Biochemist: A lone tyrosine sits among arginines and lysines on a helical face of our target, a response regulator transcription factor from Frankiaceae, possibly just one domain of it. The target reads: MLRGLLAEETKTVGRLTLTPRELEVLAQVSLGLSNVETARRLTVSPETVKAYLRSIMRKLGVRNRTAAVHAARQMGMLP

The starting design is a 77-residue minibinder: MSIEERVLDLVDLLEDVVKDLGGNKDKAANIIVAMEEDELSKKYSPSEIEEIKEERKKKYKKSRKELVEYLKEVFSQ

Predicted structure:
């Protein structure tokens, strides 16, 4: 019986890994929610949502939230 | 990602948030601390989190050099 070795697949490109909270923010944004609506759902301020989106945009190398959603979908991070 | 890269990414984010807020370092520090609180709540009690938040708010208003040195210590555990 062979002992399986975990074939890791992750290829983290350094700073390109979104945190679980960043993924939650981006998921709400991808559904069309505003920063205020997203803030309410995640129990943070709208300014904090904006800071999350800036962090996401830096990590994905994009300049606006629409591009962030598109990039995340292309990379399989969102449905 | 190395500890230094993580530290510089956070410091650069803080500086971007300060710029977005017209130079308001107090508000920017509060925002970054709020982002950290979500992660800290997974490991720490509420009273421990309050102590960490107060320390971070102070450090986020220090010079870049002081902040980088502080965060390198923090992220090395």

How do they meet?

Structural biologist: All structures and outcomes here are computed, with a model judging each interface in place of any measurement. The binder's first helix lays Asp12, Leu13, Asp16 and Asp20 along the target's Arg54, Ser55 and Arg58. From its second helix, Lys27 and Ile31 meet the target's Glu47, Met35 rests against Ala51 and that tyrosine, Tyr52, and Asp38 reaches Arg21. This design begins as the current lead.

Biochemist: What happens with K25I and K27D together?

Structural biologist: The calculation strongly disfavors that mutant. In the binder's second helix, Lys25 has no lasting target contact, while Lys27 forms a salt bridge with the target's Glu47. The mutant has no reliable placement on the target. Like charges facing each other could be responsible, but this pair cannot separate the edits.

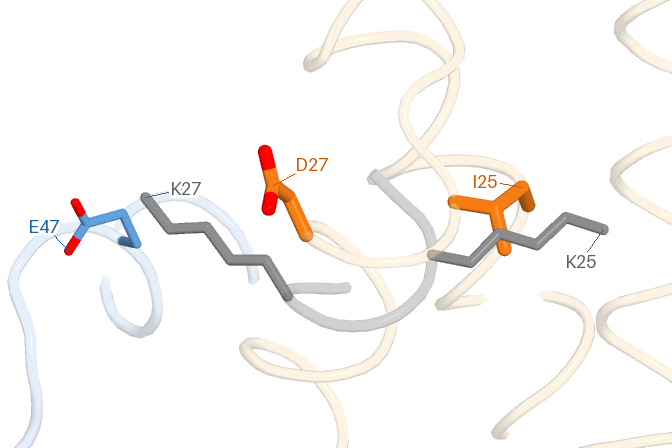
K27D and K25I near target Glu47, overlaid on the earlier pose, with old side chains gray, new ones orange and target residues blue. The close-ups each come from a single predicted structure, whose polar contacts are dashed; the text counts only contacts that most of the models share.

Biochemist: And M35R, opposite the tyrosine?

Structural biologist: It is heavily disfavored. The binder's Met35 lies against the target's Ala51 and Tyr52, with a backbone hydrogen bond to the latter. With arginine, the model cannot settle on a pose. I infer that a charged tip suits this nonpolar patch poorly.

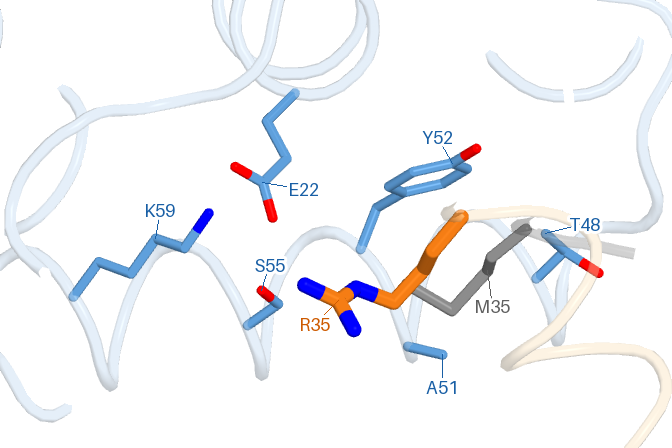
M35R overlaid on the earlier pose, near target Ala51, Tyr52 and Ser55.

Biochemist: What about an aromatic there, M35W?

Structural biologist: That too is strongly disfavored, with no dependable pose. Hydrophobic character alone seems insufficient: slender, flexible methionine can probably fit against the target's Ala51 and Tyr52 where a rigid double ring cannot.

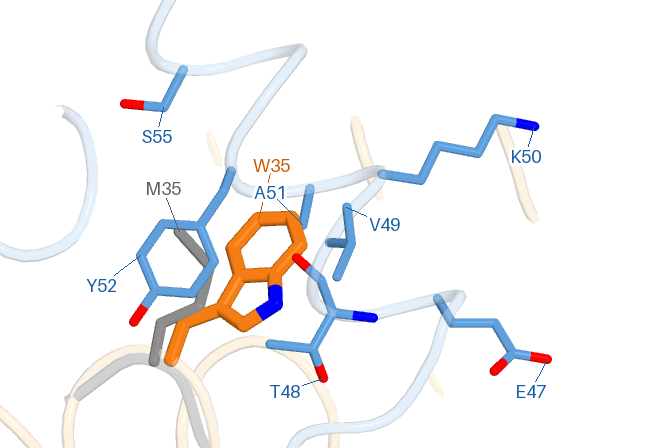
M35W overlaid on the earlier pose, near target Thr48, Ala51 and Tyr52.

Biochemist: On the first helix, how does D16Q fare?

Structural biologist: The calculation disfavors it by a wide margin. The binder's Asp16 touches the target's Arg54 and forms a salt bridge with Arg58. Glutamine is longer and neutral, and the docking becomes uncertain, plausibly because that charge pair is gone.

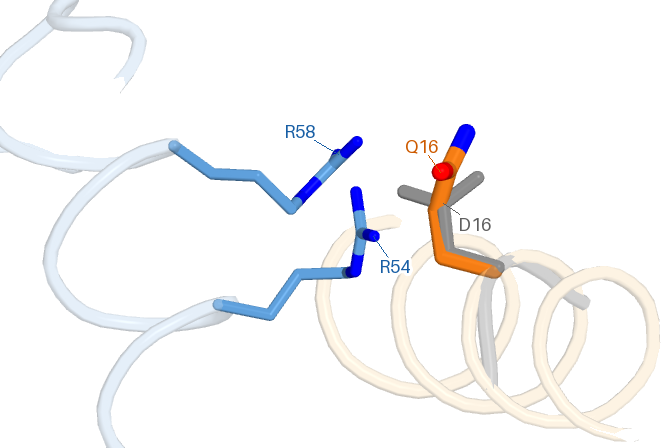
D16Q overlaid on the earlier pose, beside target Arg54 and Arg58.

Biochemist: What does K27D do by itself?

Structural biologist: It is strongly disfavored and leaves no trustworthy pose, so the earlier double mutant's result needs no help from K25I. Swapping the binder's lysine for an acid probably turns attraction to the target's Glu47 into repulsion.

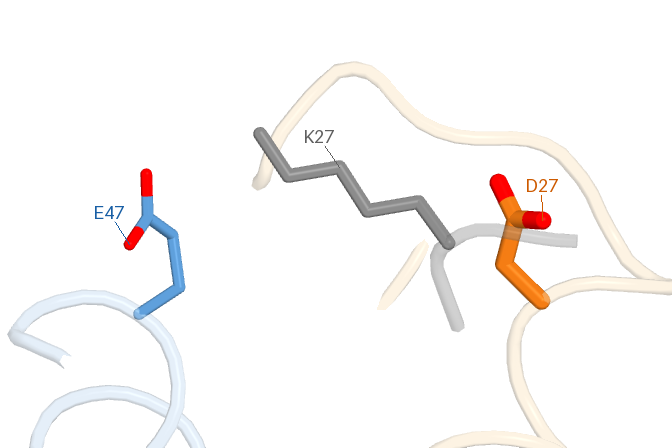
K27D overlaid on the earlier pose, opposite target Glu47.

Biochemist: Take D20E with M35P.

Structural biologist: The pair is sharply disfavored, and its placement is unresolved. Glutamate lengthens the binder's acid that pairs with the target's Arg54. Proline removes methionine's reach toward Ala51 and Tyr52 and tends to disrupt helices. I suspect the proline, but neither edit is isolated.

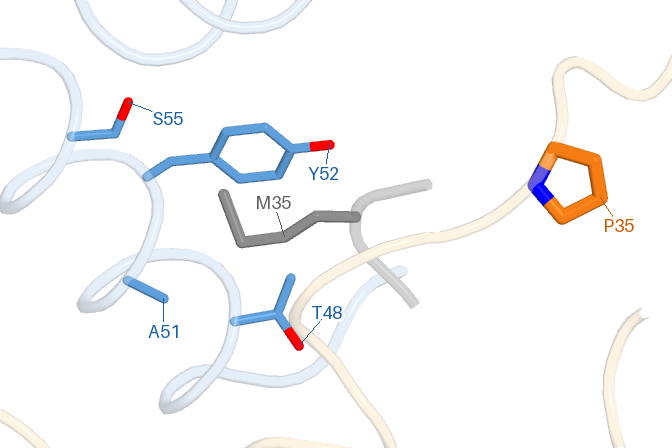
M35P overlaid on the earlier pose, near target Ala51 and Tyr52.

Biochemist: How about L13Q?

Structural biologist: It is disfavored by the calculation. Leu13, in the binder's first helix, nestles against the target's Arg54 and Ser55, and glutamine yields no convincing pose. Arginine has a nonpolar stem, which leucine may cover better than an amide does.

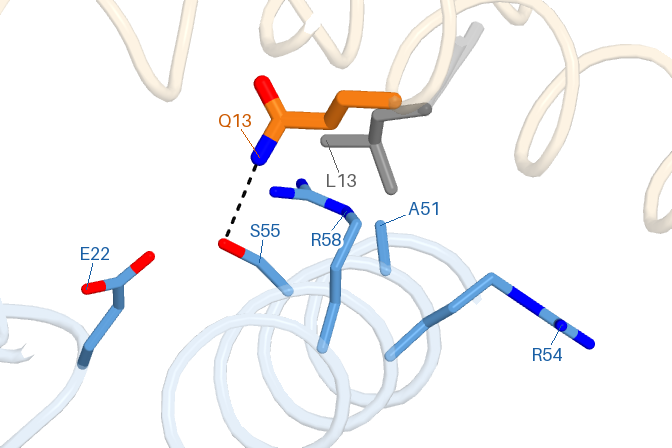
L13Q near target Ala51, Arg54, Ser55 and Arg58.

Biochemist: And L13I combined with K25I?

Structural biologist: This mutant is also disfavored, its docking uncertain. Isoleucine branches closer to the backbone than leucine, which could spoil the fit against the target's Arg54 and Ser55. The binder's Lys25 makes no regular contact, but its replacement may still contribute.

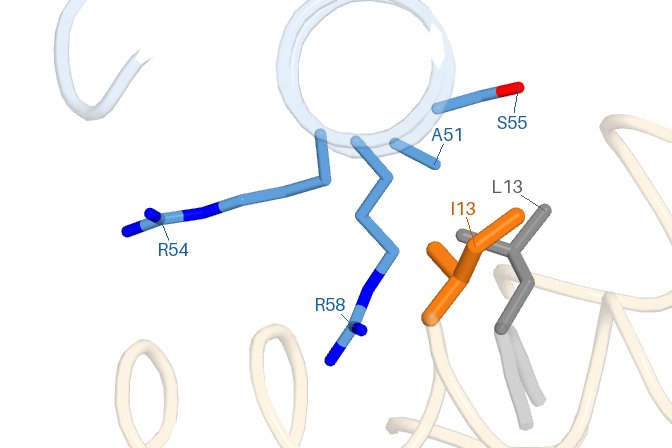
L13I near target Ala51, Arg54, Ser55 and Arg58.

Biochemist: What about the unbranched option, L13M?

Structural biologist: The calculation strongly disfavors it and finds no secure pose. Methionine is nonpolar too, so the spot beside the target's Arg54 and Ser55 appears to want leucine's particular shape.

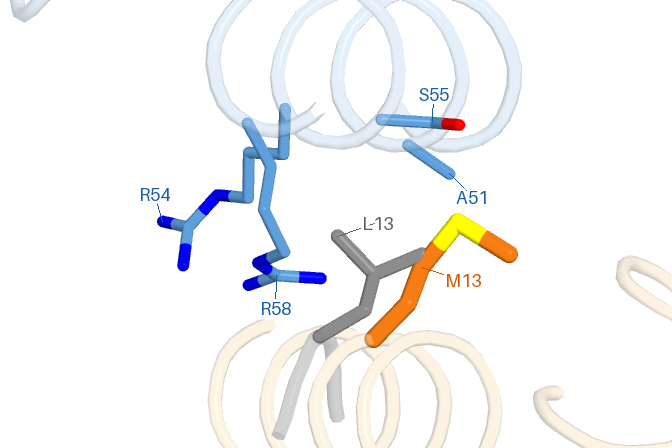
L13M beside target Arg54 and Ser55, with Ala51 and Arg58.

Biochemist: And removing the side chain, with L13G?

Structural biologist: Heavily disfavored, again without a reliable pose. Glycine offers no side chain to the target's Arg54 and Ser55, and it may loosen the binder's helix as well.

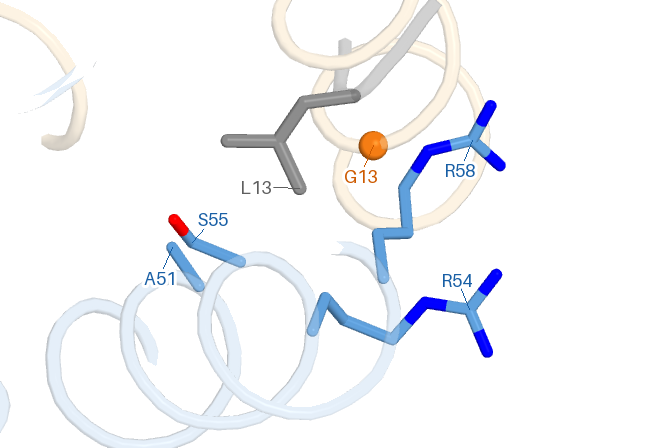
L13G with target Ala51, Arg54, Ser55 and Arg58.

Biochemist: Back at the binder's Asp16, what does D16S give?

Structural biologist: It is disfavored, though less than glutamine. Serine still touches the target's Arg58 but loses the salt bridge and the Arg54 contact. Elsewhere, the binder's Val17 now meets Arg54 and its Asp38 meets Val44, while its Lys27 loses the bridge to Glu47. Both neutral replacements suggest that the charge at position 16 matters.

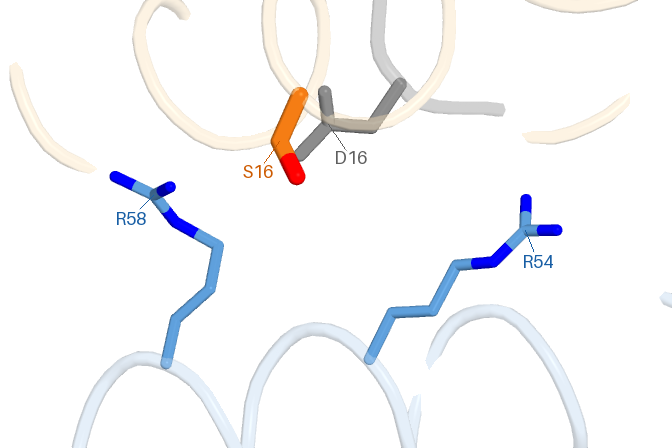
D16S beside target Arg54 and Arg58.

Biochemist: How does V18I come out?

Structural biologist: The calculation favors it, and this mutant becomes the current lead. Neither valine nor isoleucine at this first-helix position keeps in touch with the target, so contacts do not explain the gain. Better packing within the binder is only a guess.

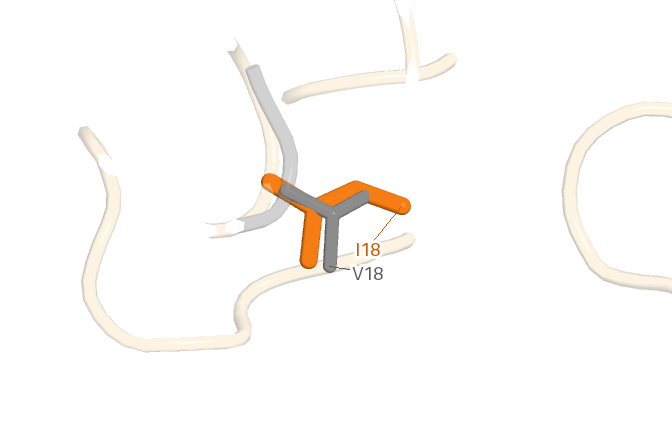
V18I, with no target residue close enough to be drawn.

Biochemist: On that background, what about I3S with D9R?

Structural biologist: The pair is favored, and both edits carry forward in the current lead. Both lie in the binder's first helix, where position 3 has no sustained target contact before or after. Asp9 bridges to the target's Arg58, whereas Arg9 lies against Lys59. Giving up a salt bridge for a like-charged neighbor is no obvious gain, and neither edit can claim the credit alone.

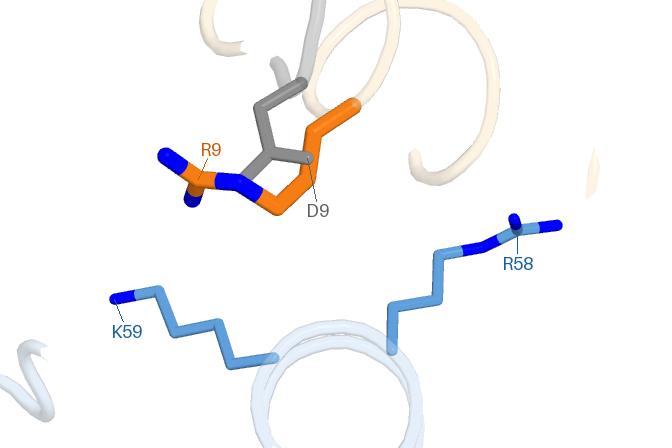
D9R near target Arg58 and Lys59.

Biochemist: And then R9H?

Structural biologist: Histidine is favored by the calculation and joins the current lead. Where the binder's Arg9 meets only the target's Lys59, His9 hydrogen-bonds to Ser55 and rests against Ser55, Arg58 and Lys59. A compact, mostly neutral polar ring seems to fit here without adding positive charge to a basic surface.

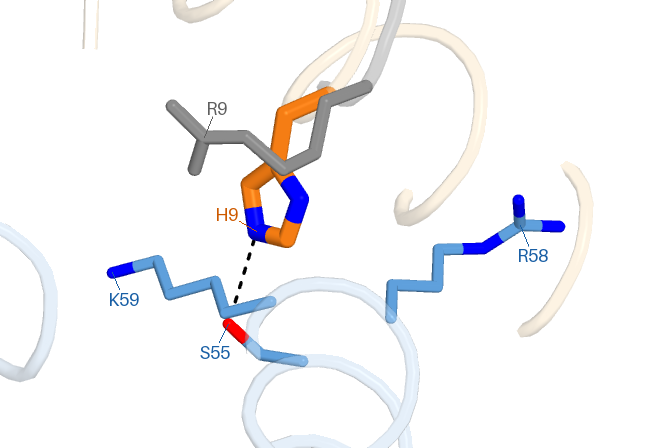
R9H among target Ser55, Arg58 and Lys59.

Biochemist: What does an acid do there, H9E?

Structural biologist: It is strongly disfavored. Glutamate forms a salt bridge with the target's Arg58 but gives up histidine's contacts with Ser55 and Lys59. The binder's Asp20 also loses its contact and salt bridge with the target's Lys50. At position 9, fit and hydrogen bonding apparently outweigh opposite charge.

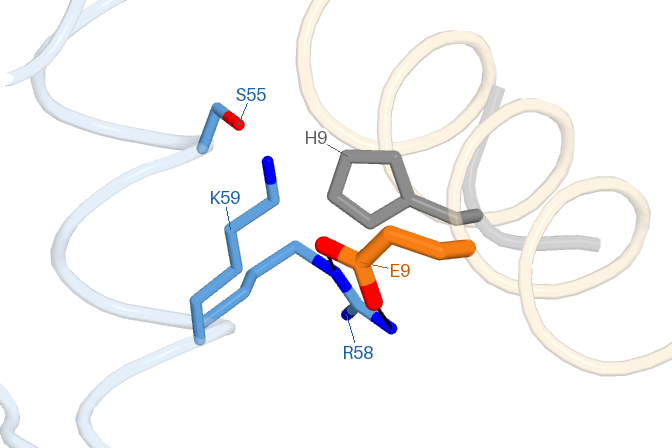
H9E among target Ser55, Arg58 and Lys59.

Biochemist: Consider H9W together with V17A.

Structural biologist: The calculation disfavors that mutant severely and cannot place it reliably. Tryptophan may be too bulky for histidine's niche by the target's Ser55, while alanine shortens the binder's Val17, which touches the target's Ala51. Either edit could be responsible.

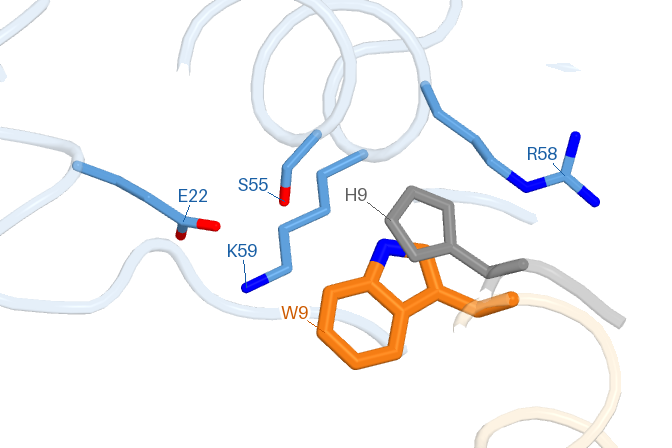
H9W near target Glu22, Ser55, Arg58 and Lys59.

Biochemist: What about D12L?

Structural biologist: The calculation is essentially indifferent, so the current lead keeps Asp12. Leucine at this first-helix position still touches the target's Arg58, but the salt bridge goes, as does the contact between the binder's His9 and Arg58. Perhaps nonpolar contact compensates, with the binder's Asp16 still available to balance the charge.

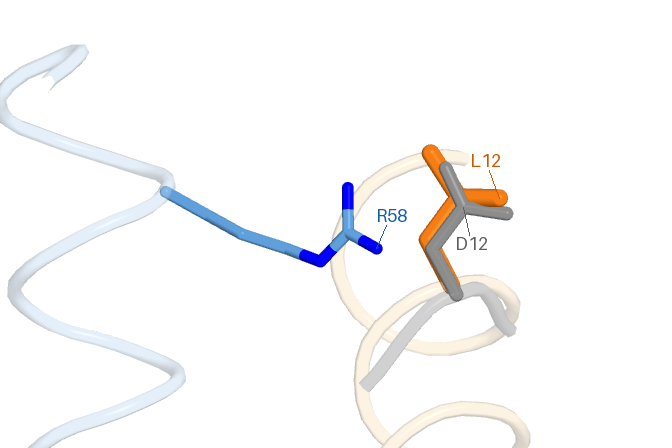
D12L beside target Arg58.

Biochemist: And H9L with E39L?

Structural biologist: Together they are strongly disfavored, with no credible pose. Leucine cannot reproduce the hydrogen bond from the binder's His9 to the target's Ser55. Glu39, in the binder's second helix, only grazes the target's loop residue Thr19, but its share of the effect cannot be separated.

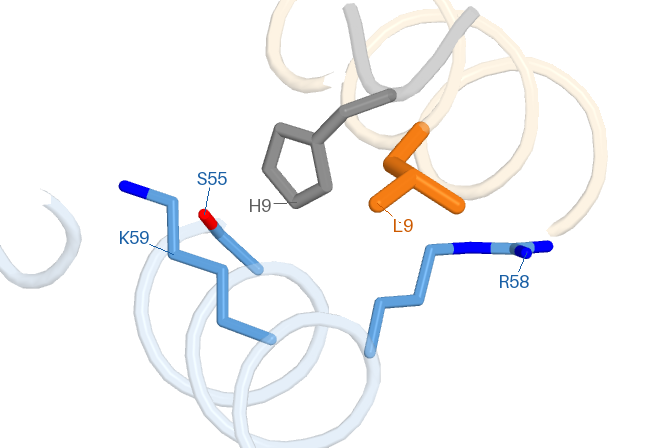
H9L overlaid on the earlier pose, near target Ser55, Arg58 and Lys59.

Biochemist: What does E39I do alone?

Structural biologist: It is heavily disfavored, and the docking becomes uncertain. The faint contact with the target's Thr19 hardly explains that. A negative charge may help near this basic face, or the binder's helix may prefer a polar residue there. It also cautions against blaming H9L alone in the previous mutant.

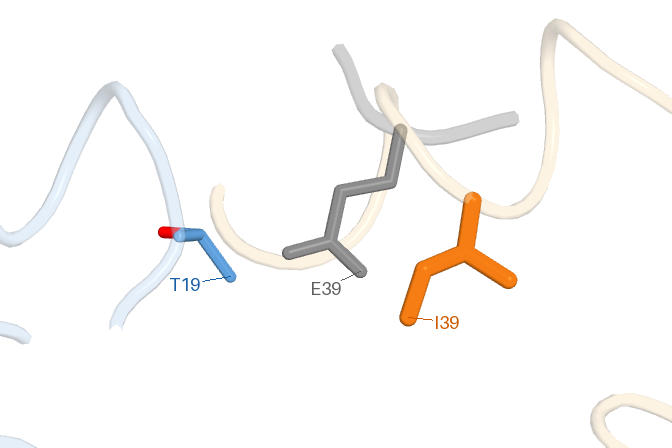
E39I overlaid on the earlier pose, near target Thr19.

Biochemist: Which design stands best overall?

Structural biologist: The one carrying I3S, D9H and V18I. The calculation favors it strongly over the start and predicts its interface with confidence. Its sequence is: MSSEERVLHLVDLLEDVIKDLGGNKDKAANIIVAMEEDELSKKYSPSEIEEIKEERKKKYKKSRKELVEYLKEVFSQ

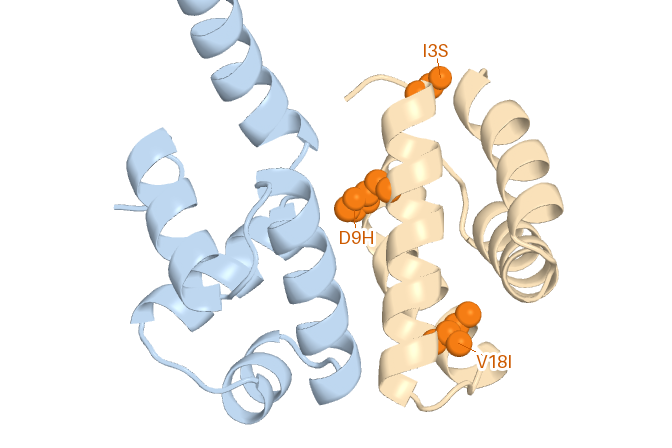
The whole final complex, with the target pale blue, the binder pale orange and side chains that differ from the start as orange spheres.

Biochemist: So what does this target want from a binder?

Structural biologist: The predictions favor a first helix that answers the target's basic residues with well-placed acids: Asp16 toward Arg58, and Asp20 toward Lys50 and Arg54. Asp12 also pairs with Arg58, though leucine does about as well. Shape appears to matter alongside charge, with the binder's Leu13 against Arg54 and Ser55, and its His9 hydrogen-bonding to Ser55.

On the second helix, they favor positive Lys27 facing the target's Glu47 and flexible, nonpolar Met35 against Ala51 and Tyr52. The binder's Val17, Ile31 and Asp38 add contacts with Ala51, Thr48 and Arg21 respectively, though no mutant isolates their roles. Away from the interface, Ile18 is preferred to valine.

The predictions argue against neutralizing the binder's Asp16, reversing the charge of Lys27, replacing Leu13, trading His9 for glutamate, putting charge or bulk at position 35, or swapping Glu39 for isoleucine, however slight its contact looks.